The surface this nanobody covers is made of helices, neighbouring loops and a little strand, with charged and hydrophobic side chains lying close together. It belongs to F13C5.5, an uncharacterized protein from Caenorhabditis elegans.

Target sequence: EICPMDKHAICNTGHLSCTCSVSQEDEAPVPEISCNALIARDLETGNFPVVSVEFDLNNSAEALEEFPEDAFRDKISSSLRVDEEDVIVLRTSCVGTDDTLTIQFVILKKDTNSSALPFAIEDLIDAESIATRMKAMGHLSQIANLDVDTIEYTEELVDLEFEPSNLE

Starting nanobody: QVQLQESGGGLVQPGGSLRLSCAASGFTFSEYWMSWVRQAPGKGLEVVSMISASGGKTDYADSVKGRFTISRDNAKNTLYLQMNSLKPEDTAVYYCAKWGYDSFARFDSRGPGTQVTVSS

Folding the sequences together gives this model.
């Protein structure tokens, strides 16, 4: 694709074929953390408490092309001494501008039969206890190389109006 | 009823080795993180090592890192601690402990312990 002669070149997203007169015409787009590019999960939920972690993306040292969910779950499970398989990431979302990422998750209890969403409250480790423990640890200022801004809990998820029609 | 029974302790010279075992019953062993904790004479409990339910993750106190190896056999419901290059400061009662998920308390069950004595 050929860019116009002015500085407002039209380039293909994800392609490095821009040939316009812009001084950056042959450079790869530098990957930057964009909250919308990091949204990976948006599961239908019920009314149950969740833990909410907000990340400030403005000071990230590295560009990311997707949320590092495995690293997140690894840090959570290691810090709280629970299994990664019991750490269920339910939603990633953006708040306001594209510089704040919110991750919502729950941890399943042992000794229960996990069911599909929505989870019953009795099958979940108390979200307030999880958030309180995470705050008390003092060294969770960064998870998966992302700066943690806020750790909270909620009594319900932000309403996700998805229908899982193709998940059967 | 959770039951944990340690074995394999004894008297050993510095630089020696011991292997501790812990037989577990009364709960689904493969679903819980497990740990070895020790108590030296006149001291509090120290977490020596932890291992994830699957055995895929381990962690060690700095004082034993590189010398001790925690492992588990979920088919036999058994937890192990291989202790090499033992030092007099490793002298303690060693306990097998089950991690408590719901309360994030340190541990909700432990065995009666096994004595390890390292002396020249």
């Amino acid at each position: 694709e050929i860019c116009p002669m002015d500085k407002h070149a039209i380039c293909n997203t994800g392609h490095l074929s821009c040939t316009c007169s812009v001084s950056q015409e042959d450079e790869a787009p530098v990957p930057e953390i964009s909250c919308n590019a990091l949204i990976a999960r948006d599961l239908e939920t019920g009314n149950f408490p969740v833990v909410s972690v907000e990340f400030d993306l403005n000071n990230s040292a590295e560009a990311l092309e997707e949320f590092p969910e495995d690293a997140f779950r690894d840090k959570i499970s290691s810090s709280l001494r629970v299994d990664e398989e019991d750490v269920i990431v339910l939603r990633t979302s953006c708040v306001g501008t594209d510089d704040t990422l919110t991750i919502q998750f729950v941890i399943l209890k042992k000794d229960t039969n996990s069911s599909a969403l929505p989870f019953a409250i009795e099958d979940l480790i108390d979200a307030e206890s999880i958030a309180t423990r995470m705050k008390a640890m003092g060294h969770l200022s960064q998870i998966a190389n992302l700066d943690v801004d806020t750790i909270e809990y909620t009594e319900e998820l932000v309403d996700l109006e998805f229908e899982p029609s193709n998940l059967e | 009823q959770v039951q944990l029974q340690e074995s394999g302790g004894g008297l050993v010279q510095p630089g020696g080795s011991l292997r501790l075992s812990c037989a577990a019953s009364g709960f689904t062993f493969s679903e819980y993180w497990m740990s070895w904790v020790r108590q030296a004479p006149g001291k509090g409990l120290e977490v020596v090592s932890m291992i994830s339910a699957s055995g895929g993750k381990t962690d060690y106190a700095d004082s034993v890192k590189g010398r001790f190896t925690i492992s588990r056999d979920n088919a036999k419901n058994t937890l192990y601690l291989q202790m090499n290059s033992l030092k007099p400061e490793d002298t303690a009662v060693y306990y097998c402990a089950k991690w408590g998920y719901d309360s994030f308390a340190r541990f909700d069950s432990r065995g009666p312990g096994t004595q390890v004595t390292v002396s020249s």

All structures and binding effects here are model predictions, so experiments might show something different. Each step ranks a variant against the parent, the best design so far. Numbering runs sequentially along each chain, not by an antibody scheme.

## Step 1: Asp59→Gln

Q: Should Asp59→Gln, in the binder's CDR2, go into the affinity-maturation round?

A: It is optional; predicted binding seems unaffected. Neither version settles reliably on the target, so there are no contacts to compare. Asp59 stays.

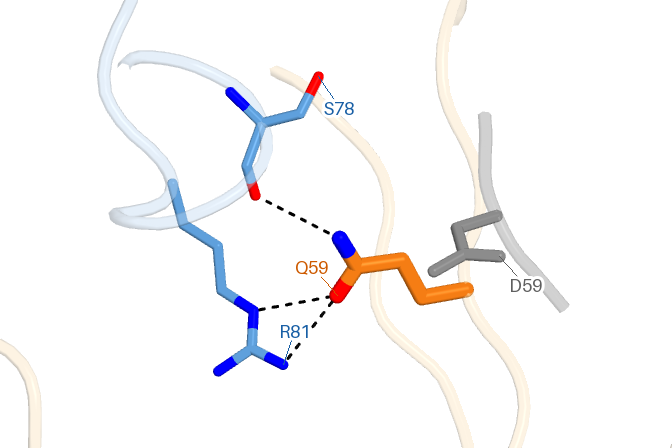
Asp59→Gln, with the old side chain gray, the new one orange, and target Ser78 and Arg81 blue. Throughout, dashed lines are the polar contacts of just the one model drawn; the text follows the consensus of the predictions, so the two can differ.

## Step 2: Ala53→Thr

Q: Does Ala53→Thr, also in CDR2, cost us anything in binding?

A: No cost; modelled binding holds. Threonine touches and hydrogen-bonds to target Asp83, whereas the parent's placement is uncertain. That brings no clear advantage, so Ala53 remains.

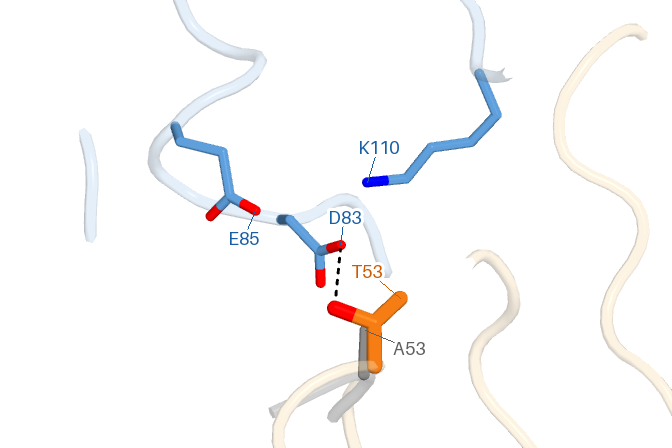
Ala53→Thr beside target Asp83, Glu85 and Lys110.

## Step 3: Ala53→Lys

Q: If Ala53→Lys is made, does binding suffer?

A: Yes, it is predicted to suffer, and the parent stands. Lysine might seem a natural partner for target Asp83, but neither design is placed firmly enough for contacts to explain the loss.

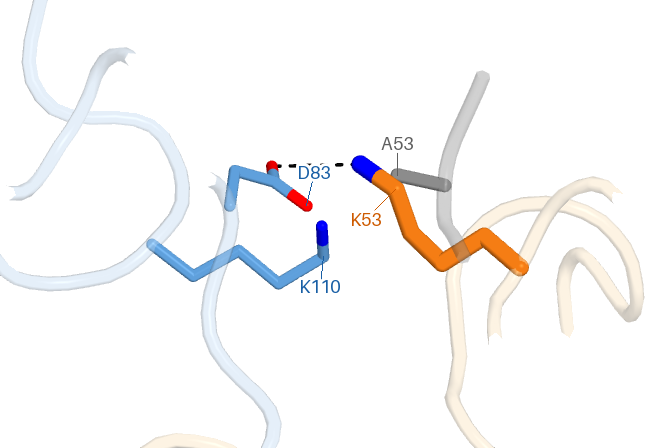
Ala53→Lys with target Asp83 and Lys110.

## Step 4: Ala53→Ser

Q: Does Ala53→Ser compromise recognition of the target?

A: No, computed recognition improves, and Ser53 is carried forward. An uncertain placement becomes a defined one, with serine hydrogen-bonding to target Asp83. Threonine also makes that bond, so serine's smaller size may be what helps.

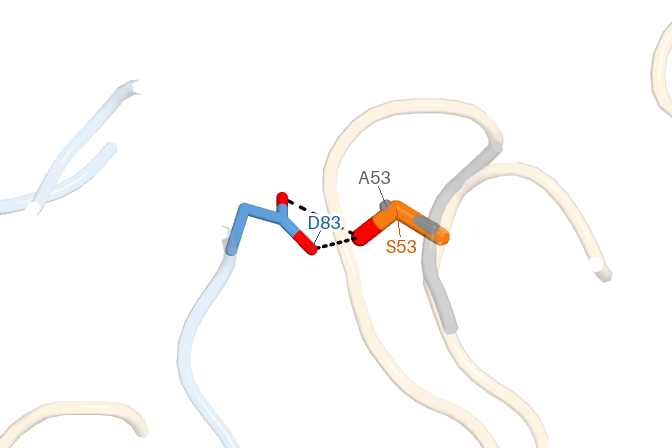
Ala53→Ser next to target Asp83.

## Step 5: Ser53→Asn

Q: What is the net effect when the parent takes Ser53→Asn?

A: A large loss in predicted binding, so Ser53 stays. Serine's hydrogen bond to target Asp83 gives way to a poorly defined complex. The longer amide may fit badly in this parent, though no contacts are available to confirm it.

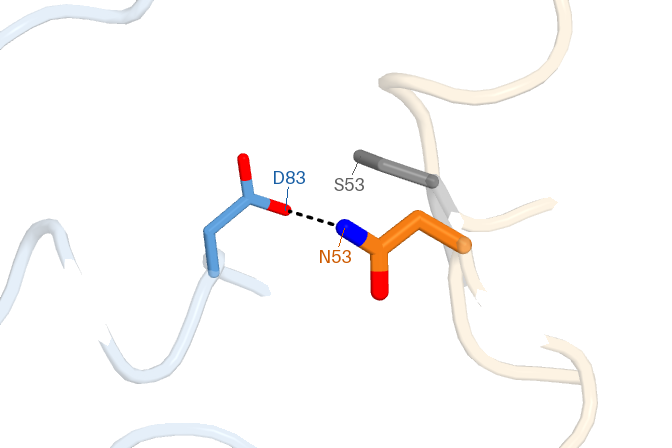
Ser53→Asn with target Asp83.

## Step 6: Phe104→Leu

Q: Does Phe104→Leu, in CDR3, belong in the maturation round?

A: It is optional; modelled binding is about the same, and Phe104 remains. Both side chains rest against target Ile125, Ile130 and Arg133. Leucine trades target Leu80 for Ser129 and adds a hydrogen bond from its backbone to Arg133. The patch apparently does not require an aromatic ring.

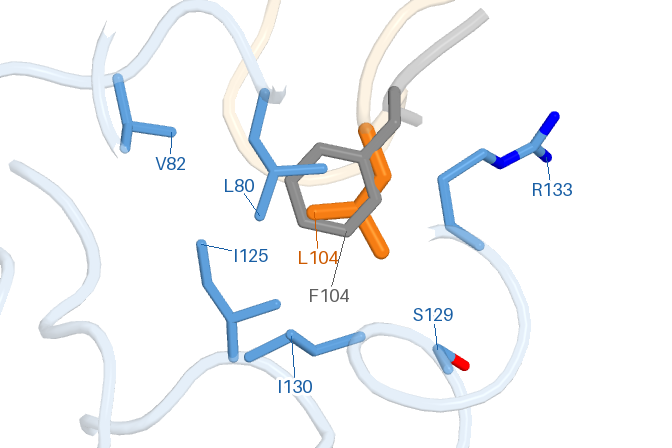
Phe104→Leu among target Leu80, Ile125, Ser129, Ile130 and Arg133.

## Step 7: Lys57→Ala

Q: Does Lys57→Ala, in CDR2, cost any binding?

A: Yes, predicted binding weakens, so Lys57 is kept. Lysine forms salt bridges with target Asp74 and Glu84, while alanine makes no lasting contact. Binder Glu31 and Tyr32 also let go of target Lys110. Either loss could contribute.

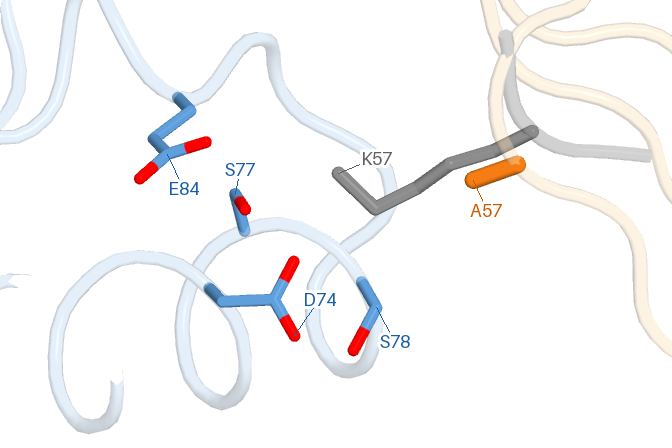
Lys57→Ala with target Asp74, Ser77, Ser78 and Glu84.

## Step 8: Lys57→Thr

Q: Would binding suffer with Lys57→Thr instead?

A: No, it is expected to hold steady, and the parent is unchanged. Threonine also gives up both salt bridges and finds no stable partner, so those bridges alone cannot explain alanine's result. Here the binder's contacts with target Lys110 survive, which may matter.

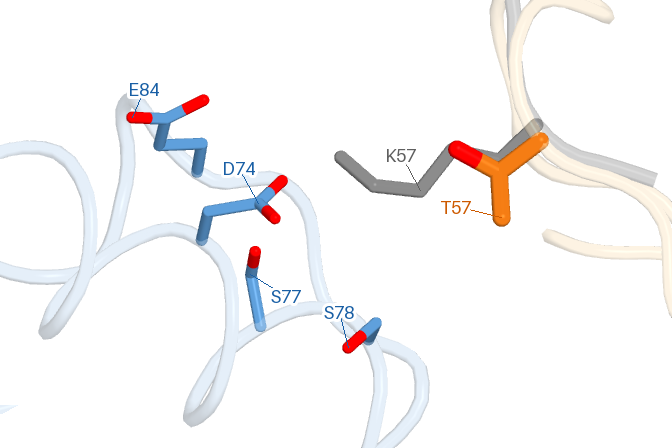
Lys57→Thr with target Asp74, Ser77, Ser78 and Glu84.

## Step 9: Phe104→Ile

Q: Is recognition compromised by Phe104→Ile?

A: No, predicted recognition improves greatly, and Ile104 joins the parent. Isoleucine keeps phenylalanine's contacts with target Leu80, Ile130 and Arg133 and exchanges Ile125 for Ser129. Binder Ala105 now meets target Leu80 too. Since leucine loses Leu80 and brings no gain, branching nearer the backbone plausibly suits this largely hydrophobic patch.

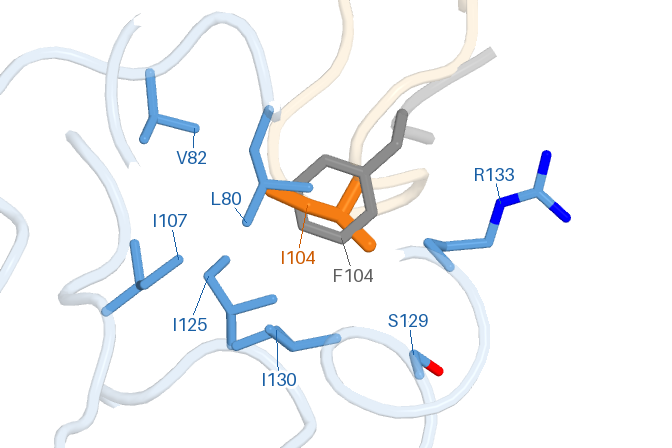
Phe104→Ile among target Leu80, Ile125, Ser129, Ile130 and Arg133.

## Step 10: Ser53→Asn alongside Ile104

Q: What net effect does Ser53→Asn have on this new parent?

A: No net effect on computed binding, so Ser53 stays. Like serine, asparagine hydrogen-bonds to target Asp83. The binder shifts, its Glu31 gaining a salt bridge to target Lys110 while its Tyr101 loses packing against target Asp86 and Ile125. Perhaps Ile104 anchors the complex well enough to absorb a substitution that is costly in step 5.

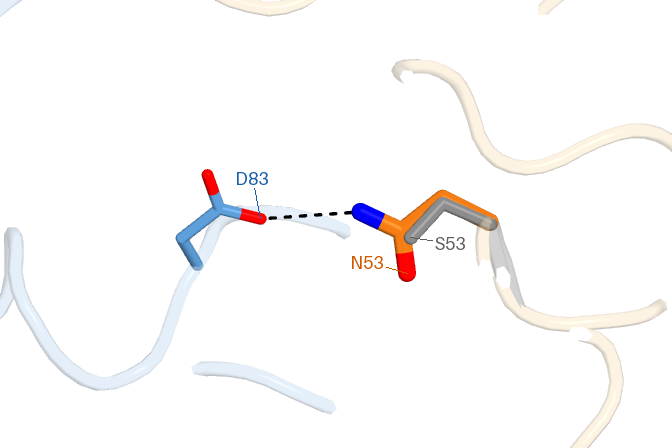
Ser53→Asn near target Asp83, with the old binder laid onto the new pose.

## Step 11: Met50→Ser

Q: Should Met50→Ser, in CDR2, be taken into affinity maturation?

A: It is optional; binding looks unchanged in the prediction, and Met50 remains. Methionine lies against target Arg81, whereas serine hydrogen-bonds to it. Binder Asp59 gains a salt bridge to that arginine, but binder Ile104 loses touch with target Arg133, so the changes may cancel.

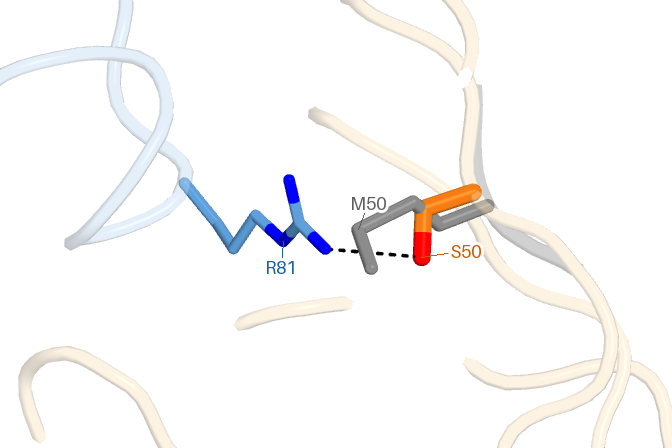
Met50→Ser beside target Arg81.

## Step 12: Met50→Thr

Q: Is there a binding cost to Met50→Thr?

A: No, there is a slight predicted gain, and Thr50 is carried forward. Threonine preserves methionine's packing against target Arg81, and binder Asp59 again bridges to that arginine. A short, branched side chain may leave room for the bridge without the packing losses seen with serine.

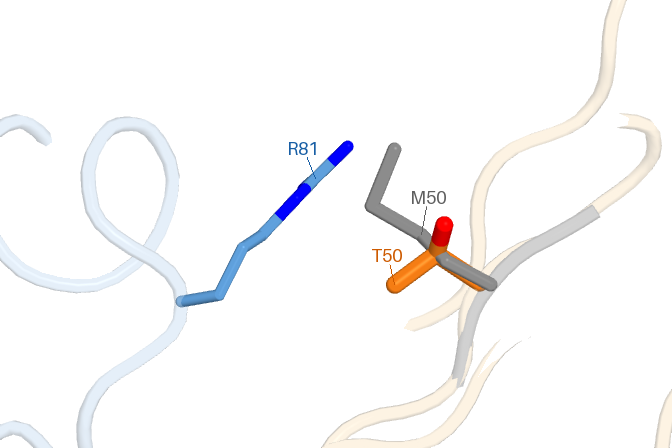
Met50→Thr beside target Arg81.

## Step 13: Thr50→Gln

Q: If we make Thr50→Gln, does binding suffer?

A: Yes, modelled binding suffers badly, and Thr50 stays. Glutamine still leans on target Arg81 and adds hydrogen bonds to it and to the backbone of target Ser78. However, the binder's Asp59 salt bridge disappears, along with some packing by its Glu31 and Ile104. The longer side chain may disturb more than it adds.

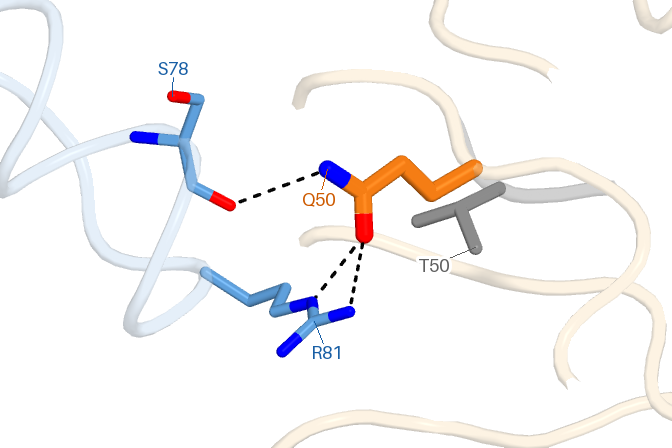
Thr50→Gln with target Ser78 and Arg81.

## Step 14: Thr50→Asp

Q: What is the net effect of altering the parent by Thr50→Asp?

A: A net loss in predicted binding, so Thr50 is retained. Aspartate replaces packing against target Arg81 with a salt bridge, but binder Trp33 loses its contact with target Ser77 and its hydrogen bond to Asp83. The new charge pair may not repay that disruption and the cost of shedding water.

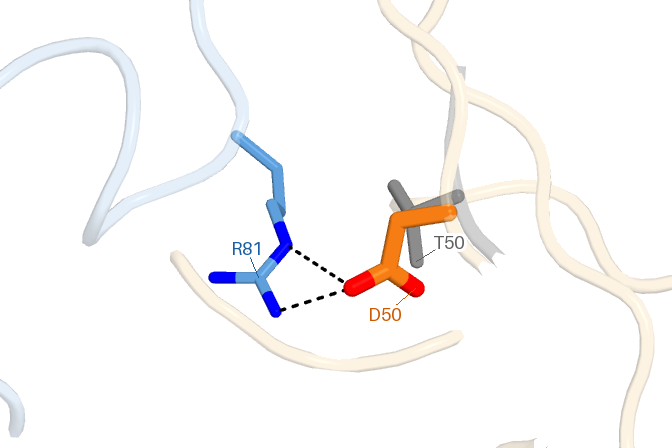
Thr50→Asp beside target Arg81.

The best design overall comes from step 12 and carries Met50→Thr + Ala53→Ser + Phe104→Ile. It is predicted to bind far better than the start, through a confidently modelled interface.

Final nanobody: QVQLQESGGGLVQPGGSLRLSCAASGFTFSEYWMSWVRQAPGKGLEVVSTISSSGGKTDYADSVKGRFTISRDNAKNTLYLQMNSLKPEDTAVYYCAKWGYDSIARFDSRGPGTQVTVSS

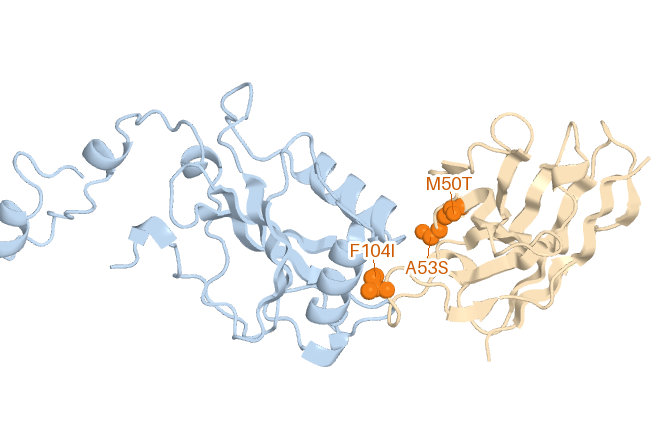
The whole final complex, with the target pale blue, the binder pale orange and the side chains that differ from the start as orange spheres.

What does this target want from a binder? The predictions favor a nanobody that surrounds the target loop from Arg81 to Asp83. Binder Trp33 and Tyr101 pack and hydrogen-bond there, and Trp99 lies against the arginine, though no step varies these aromatics. Nearby, the predictions favor isoleucine at binder position 104 for target Leu80 and Ile130, a small hydroxyl side chain at 53 for target Asp83 and, more mildly, a compact, neutral threonine at 50 for target Arg81.

Binder Lys57 and Asp59 supply salt bridges, although threonine serves about as well at 57. The predictions argue against alanine at 57, glutamine or aspartate at 50, and lysine at 53, where asparagine is also a risk that depends on the rest of the binder. On this surface, they tend to reward a good fit over an extra polar bond.